# Editing a minibinder against a LysR family regulator

The target is a LysR family transcriptional regulator from a Bacillota bacterium.

Target sequence: MKMHCKVWLTQDGKALMGSGRAKLLMRIEEYESISKAAESLNMSYRAAWGKIREAEERLGFPLIETQVGGVSGGGTRLTEEGHRFLNRYLEFQRRVDAEARRLFAEIFAGAP

Starting binder: MLTAEELIDKMFQAVDDGDKEEYERLVKEAKERGVNLSIFMENTDKGLGPEAVLESSDKEAAKEFMKAFNKVLKDMEN

Co-folded model of the target and the binder:
């Protein structure tokens, strides 16, 4: 028997950040490209933009930026605020998961 | 042949990937259809903003490409 724990943040009853959107941001940081990040997640380019825009609107600050004026092939990266928010979400998820695993082991301890 | 929407979508992706060769190829394709089209990304206080500058003496081509651009932008919103 194994447990899985899903954690997502909401604002005004709407999804703000969960494992899917966090993974998208991590891939943008890794590939420095929304297009490549979206492809790696089997997501359309426009859908990836939409998910980022939804989070930015609800947070009230930008999550992504370009490093140069765009034409010479500069990379897309997380803003300082985006990186800080992503790291806080990932730490929260890690600690909730760890506690959930501890409770699962405690509650389901013993013979079936 | 790419639709105006497909062409614009690929141009945004080329800019995002830093693929200058592909970007210039798509600019040439738009120009052959009567439209001088420039696409770029701009940092704003509200986030990364896709932008376009469209120039054309062909009214129907301009309308087609402007409509396609607005659709791509709309689909990029929430």
């Amino acid at each position: 028997m194994k447990m899985h724990c899903k954690v997502w943040l909401t604002q005004d009853g709407k999804a703000l950040m969960g494992s899917g959107r966090a993974k998208l941001l991590m891939r943008i940081e890794e590939y420095e490209s929304i297009s490549k990040a979206a492809e790696s997640l089997n997501m359309s380019y426009r859908a990836a933009w939409g998910k980022i825009r939804e989070a930015e609107e609800r947070l009230g600050f930008p999550l992504i930026e370009t490093q140069v004026g765009g034409v010479s092939g500069g990379g897309t990266r997380l803003t300082e605020e985006g990186h800080r928010f992503l790291n806080r979400y990932l730490e929260f998820q890690r600690r909730v998961d760890a506690e959930a695993r501890r409770l699962f082991a405690e509650i389901f301890a013993g013979a079936p | 042949m790419l639709t105006a929407e497909e062409l614009i979508d690929k141009m945004f992706q080329a800019v995002d990937d830093g693929d200058k060769e592909e970007y210039e190829r798509l600019v040439k394709e738009a120009k052959e259809r009567g439209v001088n089209l420039s696409i770029f990304m701009e940092n704003t206080d509200k986030g990364l903003g896709p932008e376009a500058v469209l120039e054309s003496s062909d009214k129907e081509a301009a309308k087609e490409f402007m409509k396609a651009f607005n659709k791509v932008l709309k689909d990029m919103e929430n």

All structures and binding effects described here are computed predictions, not measurements.

## The first helix and the strands

The first variant changes binder Phe12 to Tyr, Asp16 to Leu and Val72 to Arg. Phe12 rests on target Tyr45 and Val72 on target Arg46, while Asp16 hydrogen-bonds to target Ser33, Thr76 and the Ile34 and Ser35 backbone. Our model estimates that these edits greatly diminish binding. No reliable complex emerges. Leucine's inability to form those bonds is one possible cause.

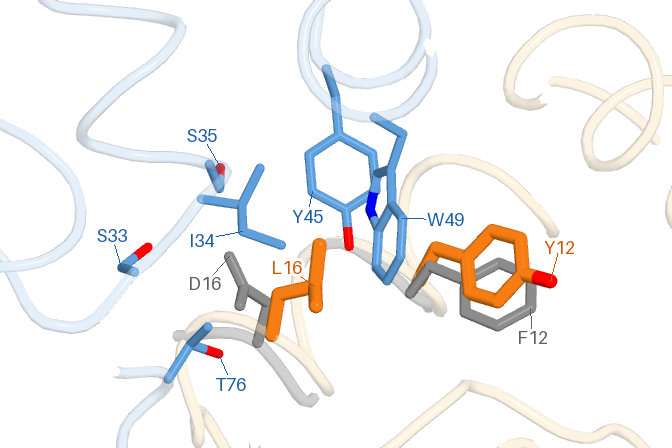
Asp16 to Leu and Phe12 to Tyr, overlaid on the parent pose, with old side chains gray, new ones orange, and target residues including Ser33, Ser35 and Tyr45 blue. Dashes in these pictures mark polar contacts in a single prediction; the text goes by what most predictions agree on, which may be fewer bonds.

Binder Met41, on the first strand against target Trp49, becomes Phe. Swapped into the parent sequence, this edit boosts predicted binding and is kept. Phe41 meets the same tryptophan, and a rigid ring probably suits that flat surface better than a flexible chain.

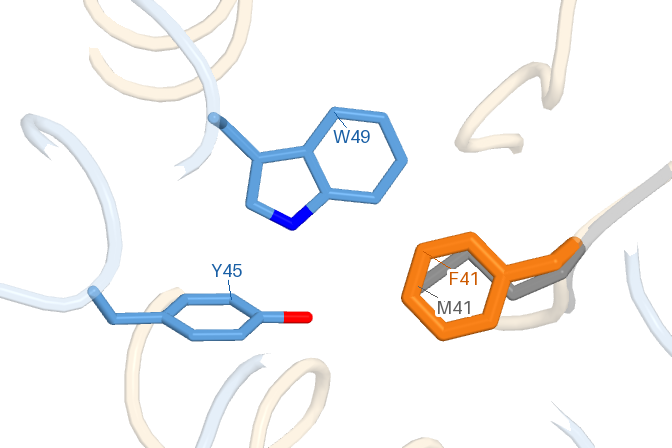
Met41 to Phe beside target Tyr45 and Trp49.

Binder Gln13, which hydrogen-bonds to target Ser35 and touches Tyr45, becomes Met. For this variant, binding probably persists about unchanged, and the parent sequence stays. Met13 touches both residues without the hydrogen bond, suggesting that the bond adds little.

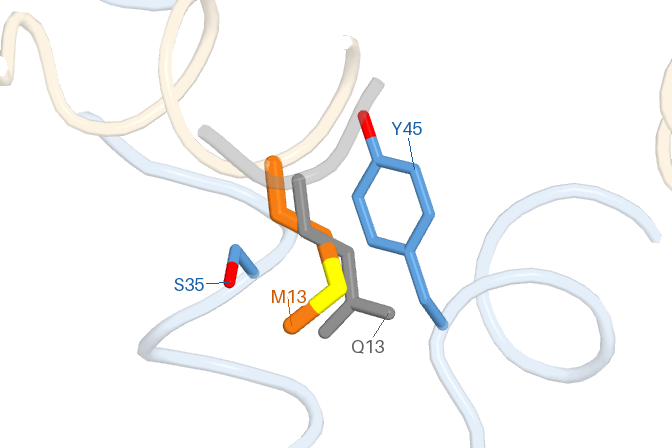
Gln13 to Met beside target Ser35 and Tyr45.

Binder Asn43, which lies against target Glu65 and hydrogen-bonds to the Thr66 backbone, becomes Tyr. The model estimates that this diminishes binding. Tyr43 keeps only Glu65, while binder Phe12 and Pro50 lose their packing with target Tyr45 and Trp49. The bulky ring probably cannot replace a small amide anchored to backbone.

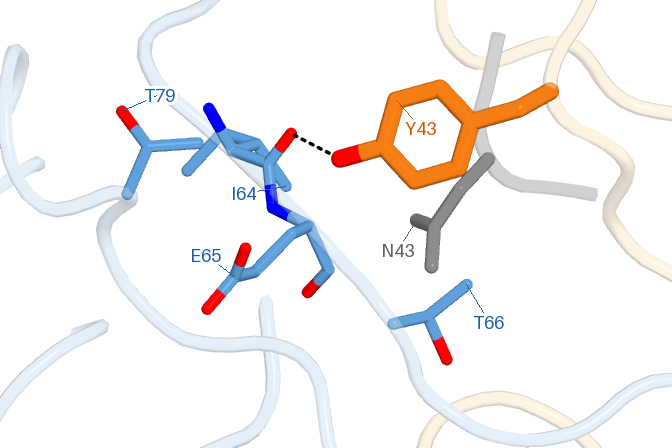
Asn43 to Tyr near target Ile64, Glu65 and Thr66.

Next come binder Phe41 to Trp, Leu48 to Arg and Glu77 to Arg. Phe41 touches target Trp49, Leu48 nestles among target Trp49, Ile64, Glu65 and Thr66, and Glu77 grazes target Arg53. In the parent sequence, these edits impair modelled binding. Trp41 still meets the tryptophan. Arg48 hydrogen-bonds to target Thr66 and Thr76 but leaves Trp49 and Ile64, so lost hydrophobic contact may contribute.

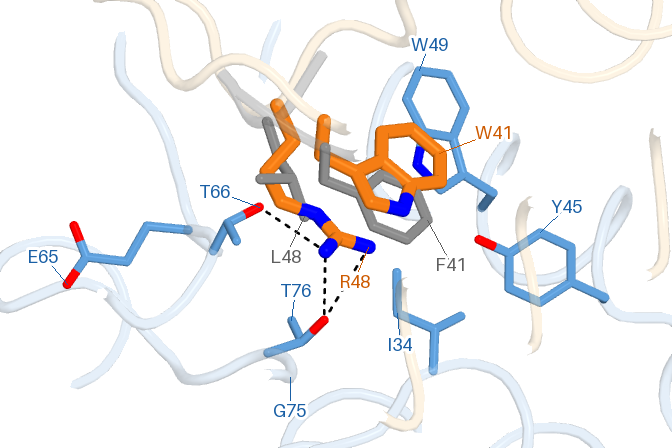
Leu48 to Arg and Phe41 to Trp among target Trp49, Glu65, Thr66 and Thr76.

## Helix and strand contacts around target Tyr45 and Arg46

This variant combines binder Gln13 to Met, Asp16 to Ala, Asn43 to Ser and Lys71 to Glu. Gln13 and Asp16 bond to target Ser35, Asn43 bonds to target Thr66, and Lys71 sits near the like charge of target Arg46. Binding probably deteriorates sharply. The model cannot place the binder reliably, perhaps because losing polar anchors outweighs any relief of repulsion.

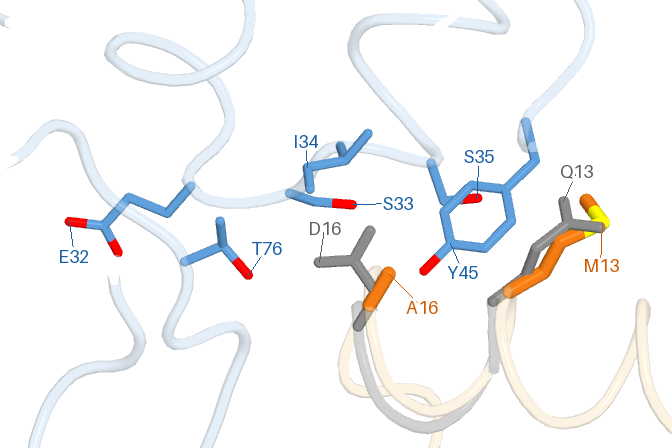
Asp16 to Ala and Gln13 to Met, overlaid on the parent pose near target Ser33, Ser35 and Tyr45.

Binder Phe41 returns to Met, alongside Gly49 to Asn and Lys71 to Glu. The old residues lie against target Trp49, at the edge of Arg53 and near Arg46, respectively. Our model estimates diminished binding. Met41 touches target Trp49 and Thr66, while Asn49 and Glu71 only skim their neighbors. Giving up the ring is a likely cost, given its earlier benefit alone.

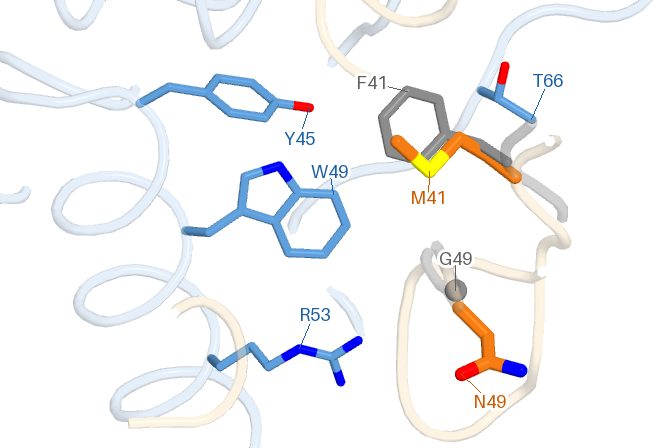
Phe41 to Met and Gly49 to Asn near target Trp49, Arg53 and Thr66.

The next binder edits are Phe12 to Tyr, Gly47 to Lys, Leu48 to Glu and Asp75 to Trp. On the target, the old residues respectively touch Tyr45, skirt Arg53, Glu56 and Pro62, cover Trp49 and Ile64, and form a salt bridge with Arg46. Placed in the parent sequence, the edits severely impair predicted binding. No dependable pose remains. A charge on the hydrophobic patch and the missing salt bridge are both plausible causes.

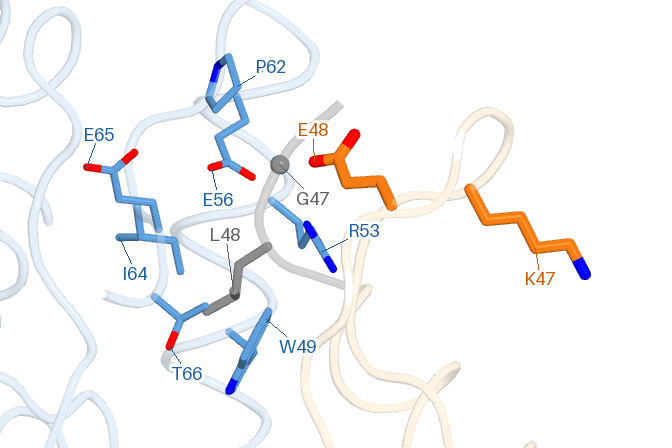
Leu48 to Glu and Gly47 to Lys, overlaid on the parent pose near target Trp49, Arg53 and Ile64.

Binder Met76, on the third helix against target Tyr45 and Trp49 with a backbone hydrogen bond to Gly50, becomes Phe. For this variant, binding is expected to deteriorate greatly. The binder's placement becomes uncertain. This space may admit a flexible chain but not a rigid ring, although the same swap helps at position 41.

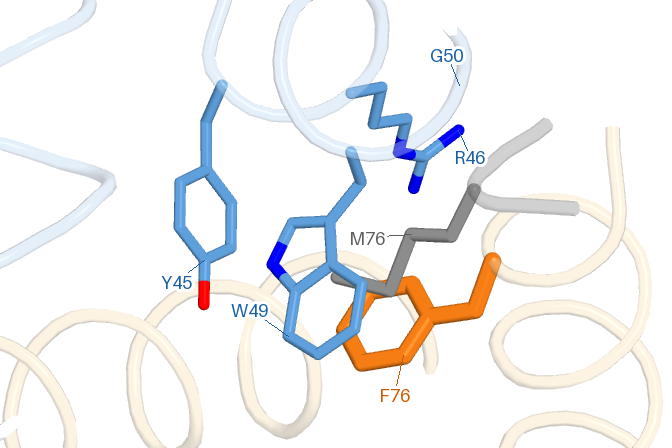
Met76 to Phe near target Tyr45, Arg46, Trp49 and Gly50.

Binder Asp16, bonded to target Thr76 and the Ile34 and Ser35 backbone, becomes Ile. The model estimates that this edit alone greatly diminishes binding, and it finds no convincing complex. The carboxylate probably caps exposed backbone amides at the start of a target helix, which Ile, Leu and Ala cannot do.

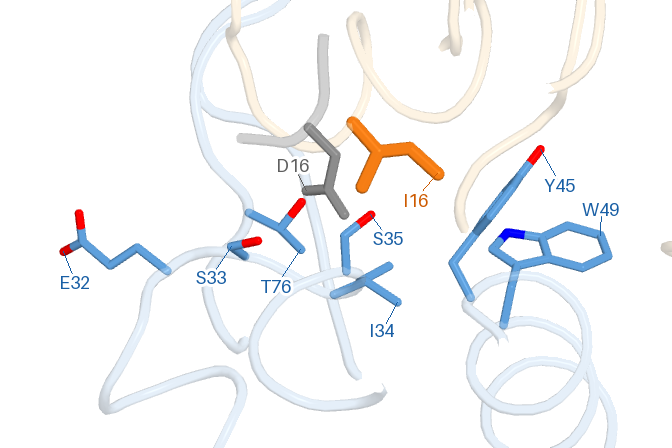
Asp16 to Ile near target Ser33, Ile34, Ser35 and Thr76.

## The first helix and the interface rim

This variant changes binder Gln13 to Ile, Lys20 to Glu, Gly47 to Gln and Asn78 to Gln. Gln13 meets target Ser35 and Tyr45, Lys20 has no consistent partner, Gly47 skirts target Arg53, and Asn78 touches target Glu54. Added to the parent sequence, the edits severely impair computed binding. With no trustworthy pose, the cause is unresolved, though branched isoleucine may fit the helix poorly and the loop may need glycine's flexibility.

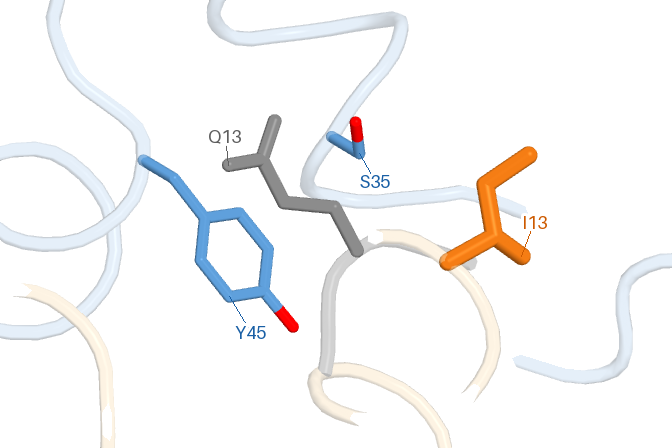
Gln13 to Ile, overlaid on the parent pose beside target Ser35 and Tyr45.

Binder Gln13 to Met now accompanies Arg33 to Gln, Ser38 to Thr and Gly49 to Asn. Gln13 contacts target Ser35 and Tyr45, Gly49 grazes target Arg53, and the other two lack stable contacts. For this variant, binding probably improves, and all four edits carry forward. The new residues keep the same neighbors, while binder Phe41 gains contact with target Thr76, and binder Met76 with target Arg46. Met13 alone is neutral, and the contacts do not single out a responsible edit.

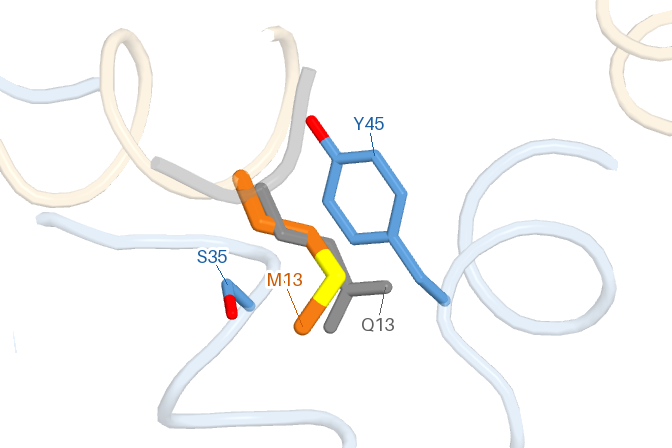
Gln13 to Met with target Ser35 and Tyr45.

Binder Asp9, salt-bridged to target Arg46, becomes Glu. Our model estimates that this boosts binding, so it is kept. Glu9 preserves the bridge and also lies along the arginine. Its extra reach probably outweighs the contacts that binder Phe12 and Asp16 lose with target Tyr45.

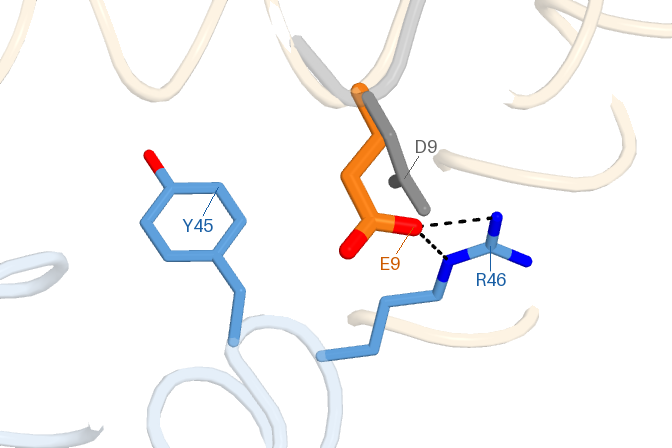
Asp9 to Glu beside target Tyr45 and Arg46.

Binder Glu77, in marginal contact with target Arg53, becomes Met. Swapped into the parent sequence, the edit leaves predicted binding about the same and is not kept. Met77 settles against that arginine, and the backbone of binder Lys46 gains a hydrogen bond to it. Added contact at this rim apparently brings little.

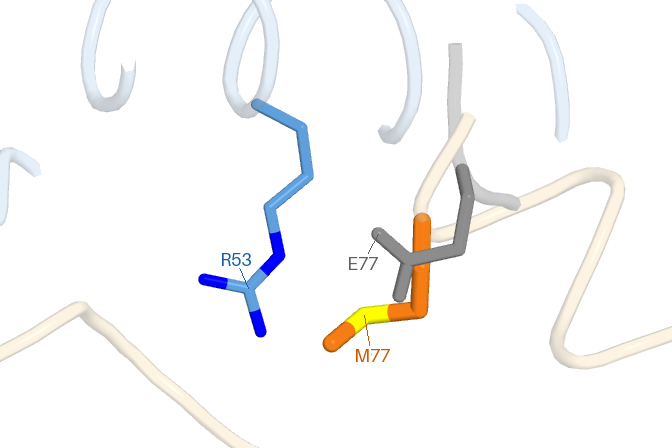
Glu77 to Met beside target Arg53.

## The first helix and first strand

The next binder edits are Phe12 to Leu, Asp17 to Ser and Phe40 to Val. Phe12 rests on target Tyr45, Asp17 bonds to target Ser33 and touches Lys36, and Phe40 has no regular partner. For this variant, binding probably improves, and all three are kept. Leu12 holds target Tyr45 and adds a backbone hydrogen bond to it, Ser17 bonds to target Ser33 and Ser35, and Val40 brushes target Val71. Binder Asp16 also rearranges, regaining its bond to target Ser33 and its packing with Tyr45. Smaller side chains may let the helix seat better, though no edit is isolated.

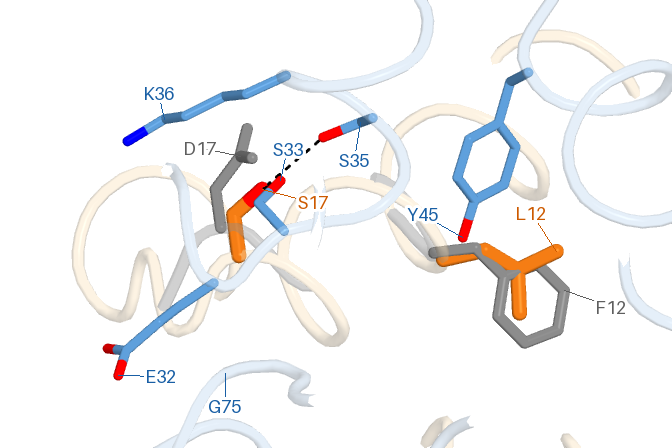
Asp17 to Ser and Phe12 to Leu near target Ser33, Ser35, Lys36 and Tyr45.

Binder Phe41, now against target Trp49 and Thr66, becomes Tyr. The model estimates that this diminishes binding. Tyr41 keeps both contacts and hydrogen-bonds to target Tyr45, which loses its bonds to binder Leu12 and Asp16. The added hydroxyl may compete with the first helix for that tyrosine.

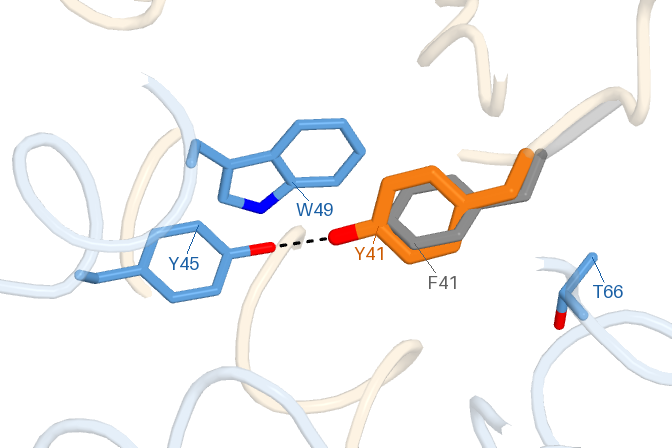
Phe41 to Tyr among target Tyr45, Trp49 and Thr66.

## The whole interface

The best design carries Glu9, Leu12, Met13, Ser17, Gln33, Thr38, Val40, Phe41 and Asn49. It is predicted to bind far better than the start, with a confidently modelled interface.

Final binder: MLTAEELIEKMLMAVDSGDKEEYERLVKEAKEQGVNLTIVFENTDKGLNPEAVLESSDKEAAKEFMKAFNKVLKDMEN

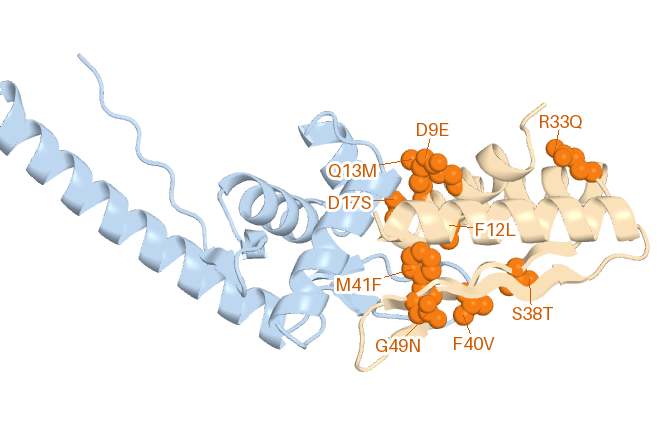
The final complex, with the target pale blue, the binder pale orange and side chains that differ from the start as orange spheres.

The predictions favor small polar anchors on the target's backbone: binder Asp16 at target Ile34 and Ser35, and binder Asn43 at target Thr66. Around target Trp49 they favor the binder's nonpolar Phe41, Leu48 and flexible Met76, with the untested Pro50 alongside. Target Arg46 is met by the binder acids Glu5, Glu9 and Asp75, with Glu preferred to Asp at position 9. Binder Leu12 and Met13 cover target Tyr45, and binder Ser17 bonds to the target serines, although these three improve predictions only as parts of combined edits.

The predictions disfavor nonpolar replacements for binder Asp16, bulky rings at positions 43 and 76, and a hydroxyl on the ring at 41. On weaker evidence from combined edits, they also disfavor either charge at position 48.